# Editing a nanobody against MobA

The starting design is a nanobody modelled against a largely helical face of MobA, a molybdopterin-guanine dinucleotide biosynthesis protein from Actinomycetota.

Starting design: QVQLQESGGGLVQPGGSLRLSCAASGFTFNDYRMSWVRQAPGEGREWVSSIYAVLGLTYYADSVKGRFTIARDNVKNTLYLLMDSLKSDDTAVYYCARTRGSSGEPISWGQGTQVTVSS

Target: METWIDELAGALGEEPLLPEEVDTLLGTARDVAHRVERRITPLSTFLLGAAVGRREAAGTGRAEALAETLDTLRDKLPETPAG

Here is the predicted structure of the unmutated complex.
Amino acid sequence: METWIDELAGALGEEPLLPEEVDTLLGTARDVAHRVERRITPLSTFLLGAAVGRREAAGTGRAEALAETLDTLRDKLPETPAG
Amino acid sequence: QVQLQESGGGLVQPGGSLRLSCAASGFTFNDYRMSWVRQAPGEGREWVSSIYAVLGLTYYADSVKGRFTIARDNVKNTLYLLMDSLKSDDTAVYYCARTRGSSGEPISWGQGTQVTVSS
């Protein structure tokens, strides 16, 4: 639930997710689940988070860091599976 | 098969405007950062603008910032470049490129559309 995820962000010392970030992340996660495999979804989001954090620590703004890493993930997705 | 087809180029006077389009097919358009790259006669290719696959982020070369606008329509699988206040220095073949998110390197190109700015 979104309230729980905000509480988690606080406990981890992270900023809450913005609504557009939630929409983009959930859409990407759904595509990983459907085009790769459901069990890979949480693994891919962990890798994404680590990559975003590294870029932010190097001085990249959050929106840019997220967009760059999501672009990278998305260009690696297999095309929609045939039938 | 990946296909990128540019259109909308032409001859225009300095100060004029053009809208370039790029119809994309053969890949999941929504997954890719897209770019416009141009090549003037006798020159190498020059990056013009990019639009990221997500979050609506756009970037421009300094030479076009404030005059050009990149846009994408993910329903129609079409990339646009709106060019205003055109100068003679903008004369070039304009290419649509599908670019790799991890490196920004172009991995697919269109055939290009000619833009000529002359009085």
């Amino acid at each position: 639930m979104e309230t729980w995820i905000d509480e988690l962000a606080g406990a981890l010392g992270e900023e809450p997710l913005l609504p557009e970030e939630v929409d983009t992340l959930l859409g990407t996660a759904r595509d990983v689940a459907h085009r790769v495999e459901r069990r890979i979804t949480p693994l891919s989001t962990f890798l994404l988070g680590a990559a975003v954090g590294r870029r932010e620590a190097a001085g990249t703004g959050r929106a840019e860091a997220l967009a760059e890493t999501l672009d990278t993930l998305r260009d690696k997705l297999p095309e929609t599976p045939a039938g | 098969q990946v296909q990128l087809q540019e259109s909308g180029g032409g001859l225009v006077q300095p100060g004029g405007s053009l809208r370039l389009s790029c119809a994309a097919s053969g890949f999941t358009f929504n997954d890719y950062r897209m770019s416009w790259v141009r090549q003037a006669p006798g020159e190498g290719r020059e990056w013009v603008s990019s639009i990221y696959a997500v979050l609506g982020l756009t970037y421009y070369a300094d030479s076009v910032k404030g005059r050009f606008t990149i846009a994408r329509d993910n329903v129609k699988n079409t990339l646009y470049l709106l060019m205003d206040s055109l100068k003679s220095d903008d004369t070039a073949v304009y290419y649509c490129a599908r670019t790799r998110g991890s490196s920004g390197e172009p991995i697919s190109w269109g055939q290009g559309t000619q833009v000529t700015v002359s009085s």

CDR1 meets target Arg35, Arg74 and Glu79, CDR2 lies along the helix bearing target Glu64, Ala67 and Asp71, and CDR3 reaches target Thr72 and Asp75. Numbering is sequential along each chain, and residues belong to the binder unless assigned to the target. All structures and binding outcomes here are computed, not measured. Each variant is built on the best design so far, called the reference.

## Around the three binding loops

Problem: Thr99 in CDR3 has no stable contact with MobA. Should I expect Thr99→Ser to boost binding?

Solution: No, expect no real change. Serine stays out of contact too, so the lost methyl group seems unimportant, although Val54 gains a backbone hydrogen bond to target Asp71.

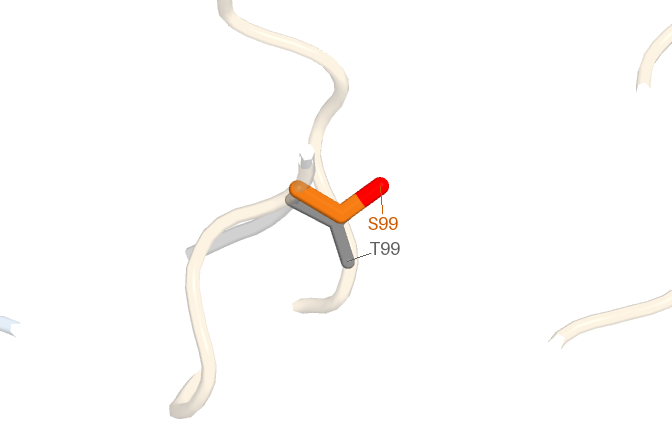
Thr99→Ser, with the old side chain gray and the new orange; target residues, blue in other close-ups, are too distant to appear. Only one of the repeated predictions is pictured each time, with dashes for its possible hydrogen bonds; the discussion ignores those that don't recur across predictions.

Problem: Ala53 in CDR2 makes a backbone hydrogen bond to target Asp71. Is Ala53→Ser better, worse, or the same as the reference?

Solution: About the same, by prediction. Serine adds a hydrogen bond to that aspartate and Tyr32 gains one to target Glu79, but Tyr52 loses its bond to target Glu68, perhaps offsetting them.

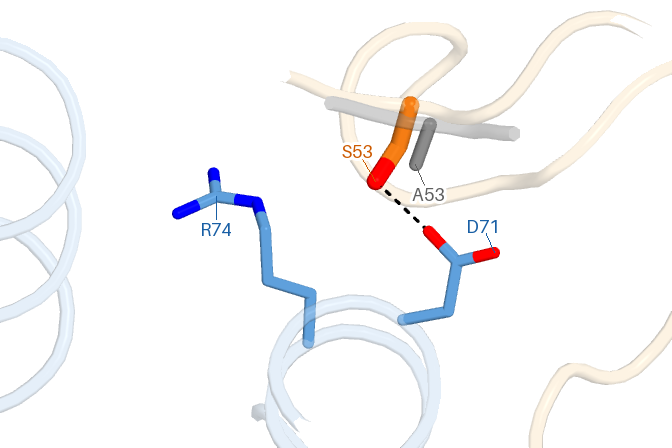
Ala53→Ser beside target Asp71 and Arg74.

Problem: Arg100 in CDR3 sits near the similarly charged target Lys76. If built, would Arg100→Lys beat the reference?

Solution: Probably not; they are predicted to be even. Lysine keeps a positive charge there, so any repulsion presumably remains.

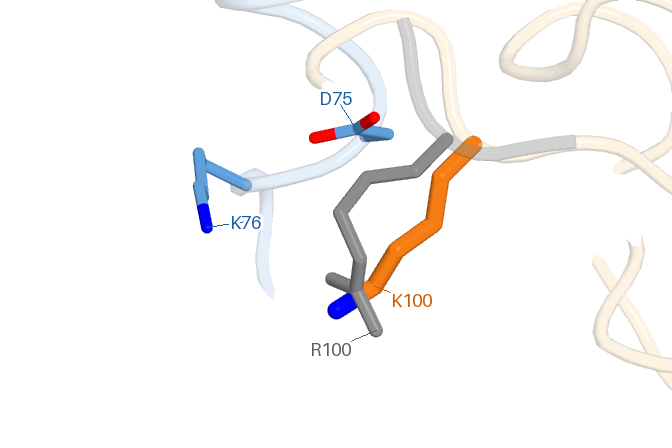
Arg100→Lys near target Asp75 and Lys76.

Problem: Asp31 in CDR1 forms salt bridges with target Arg35 and Arg74. Should I expect Asp31→Glu to boost binding?

Solution: No, expect a steep decline, with no reliable bound structure. The charge is unchanged, which suggests that the arginine pair needs aspartate's shorter reach.

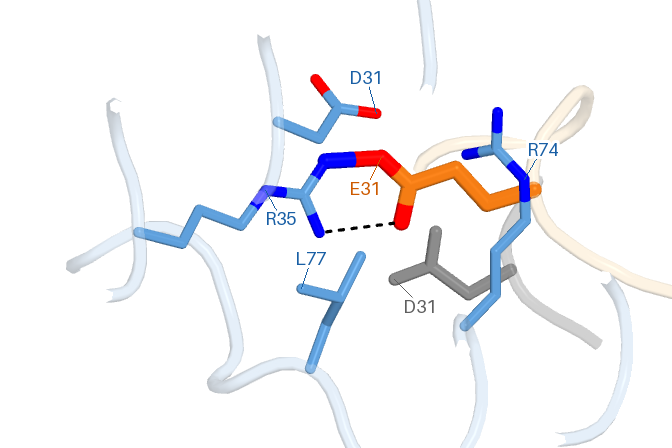
Binder Asp31→Glu among target Asp31, Arg35, Arg74 and Leu77.

Problem: Tyr32 rests on target Asp75, Tyr52 and Leu55 flank target Ala67, and Arg100 neighbours target Lys76. How does Tyr32→Arg + Tyr52→Asp + Leu55→Gln + Arg100→Lys compare with the reference?

Solution: It is predicted to be far worse and finds no convincing placement. Aspartate beside an acidic helix and the loss of a hydrophobic leucine are plausible causes, neither tested alone.

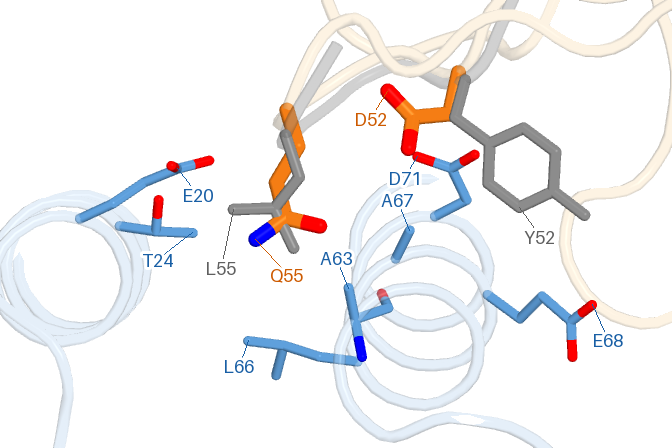
Leu55→Gln and Tyr52→Asp near target Glu20, Leu66, Ala67, Glu68 and Asp71.

## CDR2 and the acidic helix

Problem: Tyr52 lies against target Ala67, Glu68 and Asp71, hydrogen-bonding to the glutamate. If built, would Tyr52→Thr beat the reference?

Solution: Most likely, yes, by a large predicted margin, and it becomes the reference. Threonine touches only target Ala67, while Val54 gains a backbone hydrogen bond to target Asp71 and Leu55 shifts from target Ala67 to Ala63. The smaller side chain may let the loop settle more comfortably.

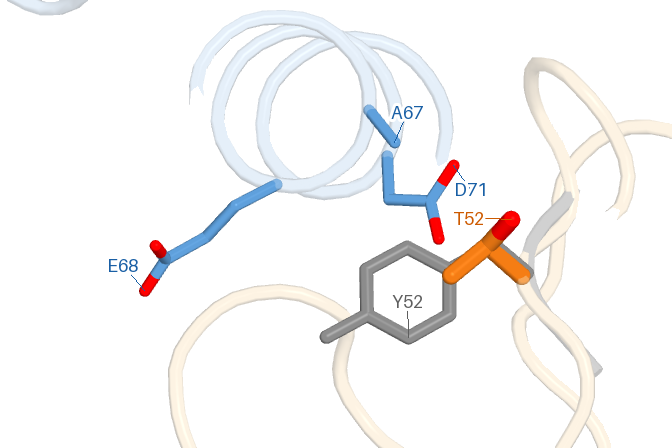
Tyr52→Thr facing target Ala67, Glu68 and Asp71.

Problem: Leu57 in CDR2 covers target Ala63, Glu64 and Ala67. Should I expect Leu57→Tyr to boost binding?

Solution: No, expect a large decline. Tyrosine keeps those partners and Arg33 gains a salt bridge to target Glu68, but CDR1 loses contacts with target Arg74, Asp75 and Glu79. In this loop context, the ring may tilt the binder.

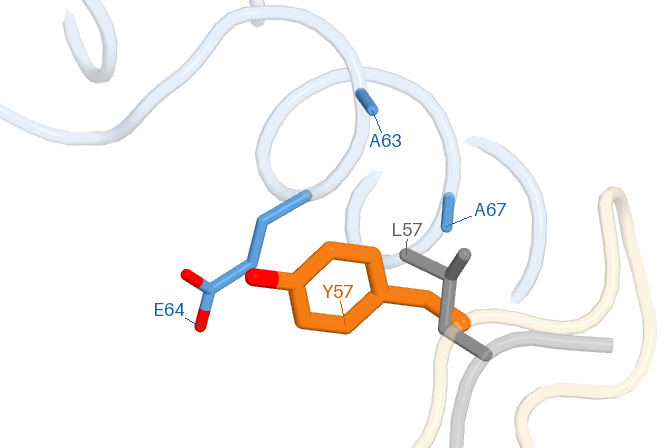
Leu57→Tyr over target Ala63, Glu64 and Ala67.

Problem: Thr28 hydrogen-bonds to target Glu79, Leu57 covers the helix, Arg100 neighbours target Lys76, and Gly101 has a backbone bond to target Asp75. Is Thr28→Asn + Leu57→Met + Arg100→Asn + Gly101→Asn better, worse, or the same?

Solution: Much worse in the prediction, which yields no trustworthy complex. CDR3 may need glycine's flexibility, but the edits cannot be separated.

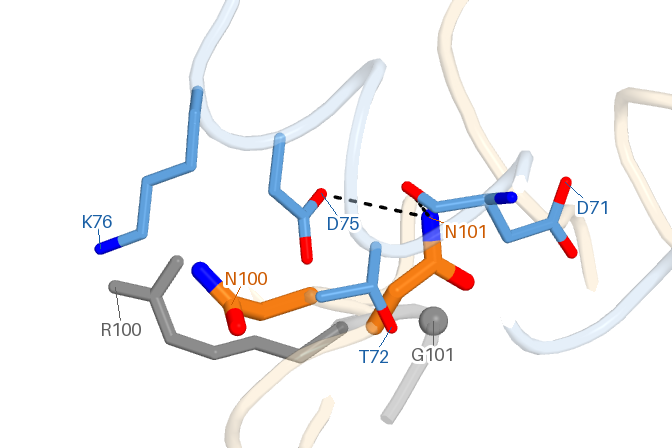
Gly101→Asn and Arg100→Asn near target Asp71, Thr72, Asp75 and Lys76.

Problem: Thr28, Thr52, Ala53 and Gly101 contact target Glu79, Ala67, Asp71 and Asp75, respectively. If built, would Thr28→Asp + Thr52→Tyr + Ala53→Gly + Gly101→Phe beat the reference?

Solution: Probably not; it is predicted to fall far short, without a settled binding mode. It undoes the helpful threonine edit and puts an acid near target Glu79, and either could contribute.

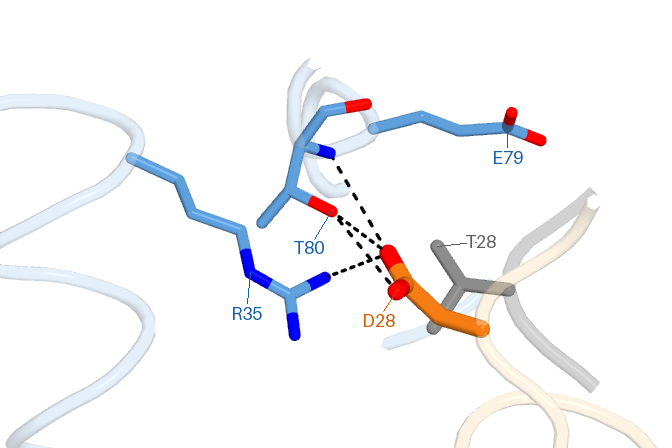
Thr28→Asp near target Arg35, Glu79 and Thr80.

## CDR1 and the interface rim

Problem: Tyr32 in CDR1 leans on target Asp75. Should I expect Tyr32→Lys to boost binding?

Solution: No, expect a decline, even though lysine forms a salt bridge with that aspartate. Pairing charges means shedding water, and this pair may not repay the loss of the ring.

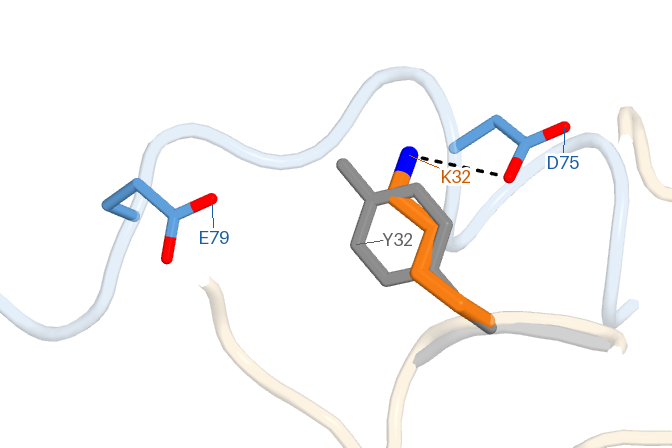
Tyr32→Lys beside target Asp75 and Glu79.

Problem: Ile107 in CDR3 makes no lasting contact with MobA. Is Ile107→Thr better, worse, or the same as the reference?

Solution: Far worse, as modelled. Threonine also stays clear, but Tyr32 leaves target Asp75 and binder Asp31 approaches the like-charged target Glu79. Isoleucine may support the loops from within the nanobody.

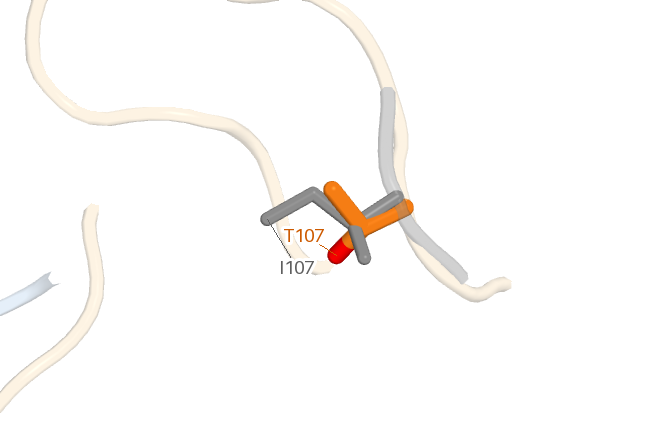
Ile107→Thr, with no target residue close enough to draw.

Problem: Tyr59 in CDR2 rests against target Glu64. If built, would Tyr59→Asn beat the reference?

Solution: Probably not; its predicted binding falls short. The contact disappears, presumably because asparagine lacks the ring's reach and surface.

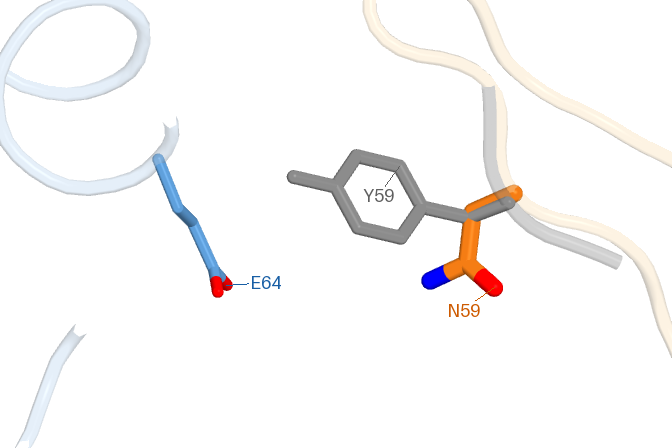
Tyr59→Asn with target Glu64.

Problem: Asn30 grazes target Arg74, Asp31 pairs with target Arg35 and Arg74, Arg33 pairs with target Asp71, and Ser102 has a backbone bond to target Thr72. Should I expect Asn30→Phe + Asp31→Glu + Arg33→Asn + Ser102→Tyr to boost binding?

Solution: No, expect a sharp drop and no dependable structure. Asp31→Glu, damaging alone in the starting design, may be explanation enough, though Arg33's charge is also gone.

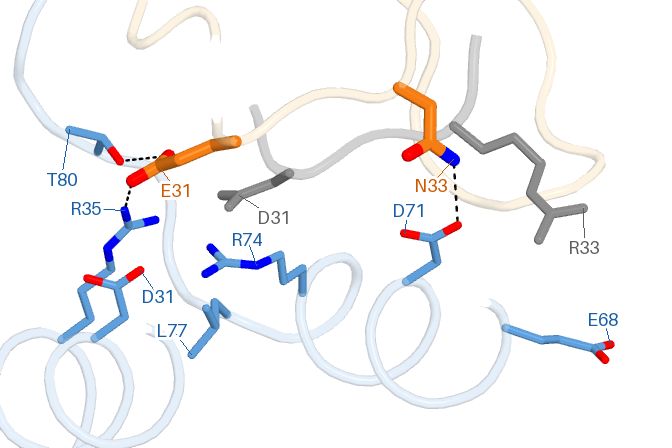
Binder Asp31→Glu and Arg33→Asn near target Arg35, Glu68, Asp71 and Arg74.

Problem: Asn30 brushes target Arg74 and Leu57 covers target Ala63, Glu64 and Ala67, while Gly56 in CDR2 and Pro106 in CDR3 lack regular partners. How does Asn30→Ser + Gly56→Pro + Leu57→Tyr + Pro106→Phe compare with the reference?

Solution: It is predicted to bind better, and all four edits carry forward. Ser30 makes a backbone hydrogen bond to target Arg74, Tyr57 touches target Ala63 and Glu64, and Arg33 adds a salt bridge to target Glu68. Pro56 and Phe106 remain out of contact. Since Leu57→Tyr hurts alone, its companions apparently compensate, perhaps through proline stiffening CDR2, but none is isolated.

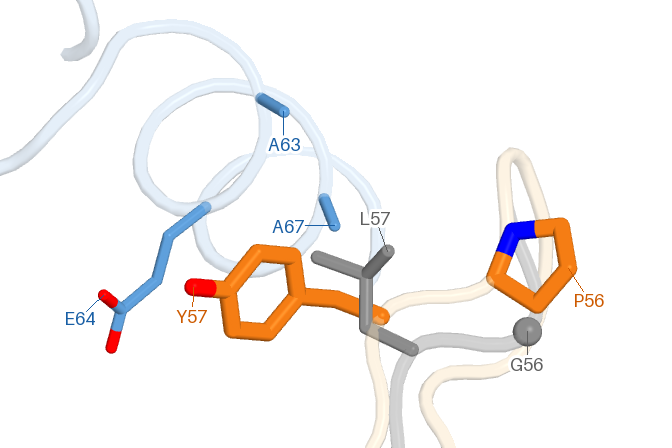
Leu57→Tyr and Gly56→Pro near target Ala63, Glu64 and Ala67.

## CDR3 and its neighbouring loops

Problem: Thr52 touches target Ala67 and Asp71, Tyr57 and Tyr59 meet target Glu64, and Ser102 now hydrogen-bonds to target Asp75. If built, would Thr52→Ile + Tyr57→Arg + Tyr59→Val + Ser102→Glu beat the reference?

Solution: Probably not; it is computed to be far weaker, with its placement uncertain. Losing both rings and setting glutamate beside an aspartate could each contribute.

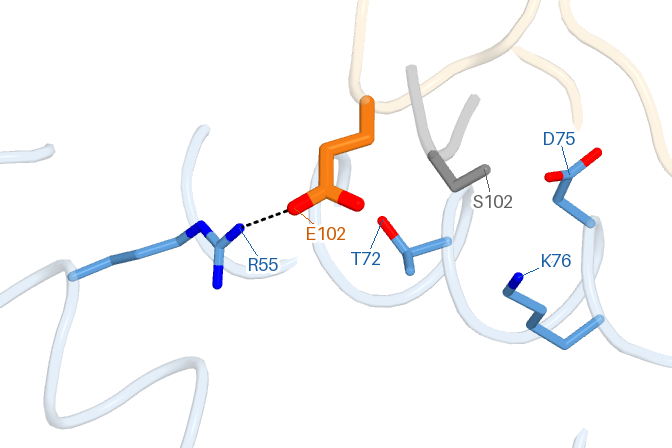
Ser102→Glu among target Arg55, Thr72, Asp75 and Lys76.

Problem: Ser103 in CDR3 has no consistent partner on MobA. Should I expect Ser103→Thr to boost binding?

Solution: No, expect essentially no change. Threonine finds no partner either, so its extra methyl group probably faces solvent.

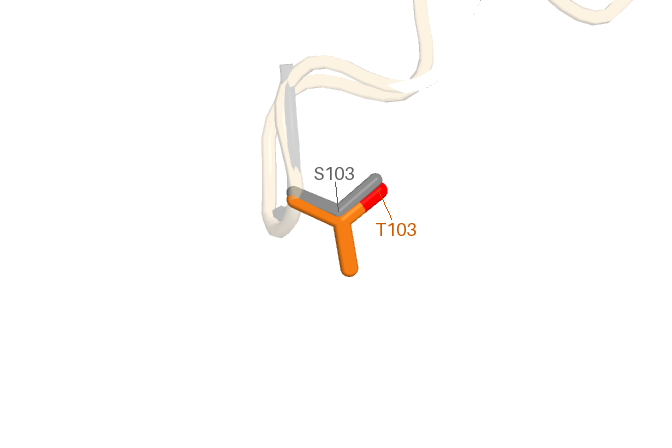
Ser103→Thr, with no target residue in drawing range.

Problem: Ala53 retains its backbone hydrogen bond to target Asp71. Is Ala53→His better, worse, or the same as the reference?

Solution: Far worse, by prediction, and no credible complex emerges. Given that serine is tolerated in the starting design, this spot seems to fit only small side chains.

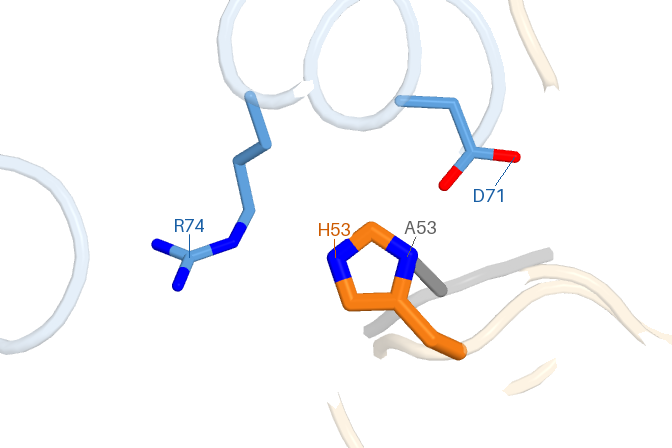
Ala53→His beside target Asp71 and Arg74.

Problem: Ser30 in CDR1 has a backbone hydrogen bond to target Arg74. If built, would Ser30→Glu beat the reference?

Solution: Probably not; they are expected to be even. Glutamate keeps the bond and adds a salt bridge to that arginine, but repulsion from the target's own Asp31 may cancel the benefit.

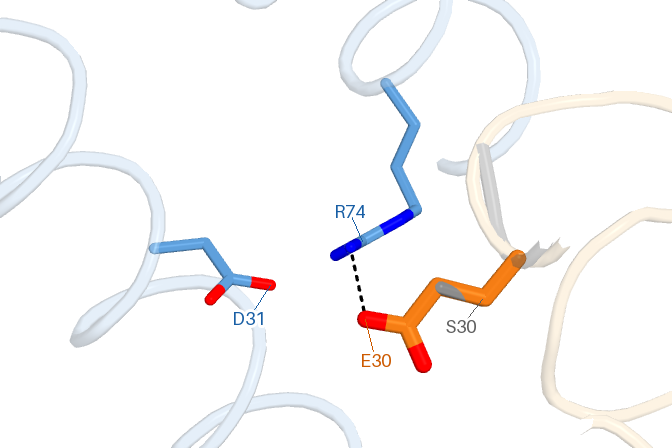
Ser30→Glu near target Asp31 and Arg74.

Problem: Gly104 in CDR3 makes no persistent contact with MobA. Should I expect Gly104→Lys to boost binding?

Solution: Yes, a boost is predicted, and the edit is kept. Lysine forms a salt bridge with target Glu68, and Ser102 trades packing for a backbone hydrogen bond to target Asp75. The long, positive side chain probably helps by reaching the acidic helix from a previously unused position.

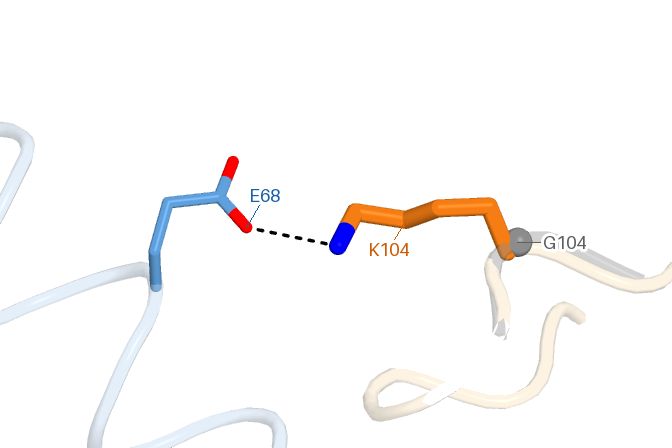
Gly104→Lys with target Glu68.

## The whole interface

The best design overall carries Asn30→Ser + Tyr52→Thr + Gly56→Pro + Leu57→Tyr + Gly104→Lys + Pro106→Phe. Its interface is modelled with confidence, and its predicted binding is far better than the starting design's.

Final design: QVQLQESGGGLVQPGGSLRLSCAASGFTFSDYRMSWVRQAPGEGREWVSSITAVLPYTYYADSVKGRFTIARDNVKNTLYLLMDSLKSDDTAVYYCARTRGSSKEFISWGQGTQVTVSS

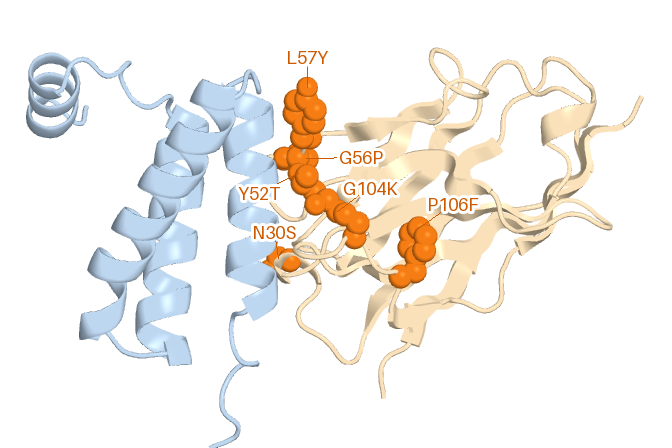
The final complex, with the target pale blue, the binder pale orange and side chains changed from the start as orange spheres.

The predictions favor a binder that matches MobA's charges locally. Short, acidic Asp31 faces target Arg35 and Arg74, while basic Arg33, Lys104 and Arg100 meet target Glu68, Asp71 and Asp75. Small polar Thr28 and Ser102 add hydrogen bonds.

In CDR2, they favor compact residues at 52 and 53 and tyrosine at 59 against target Glu64. Hydrophobic Val54 and Leu55 cover the patch around target Thr24 and Leu70. Tyrosine at 57 is favored only with its accompanying edits.

They disfavor lengthening binder Asp31, placing rings at 52 or 53, replacing Tyr32 with lysine, and swapping hydrophobic Ile107 for threonine. An added salt bridge looks most useful where it displaces no contacting side chain and meets no like charge.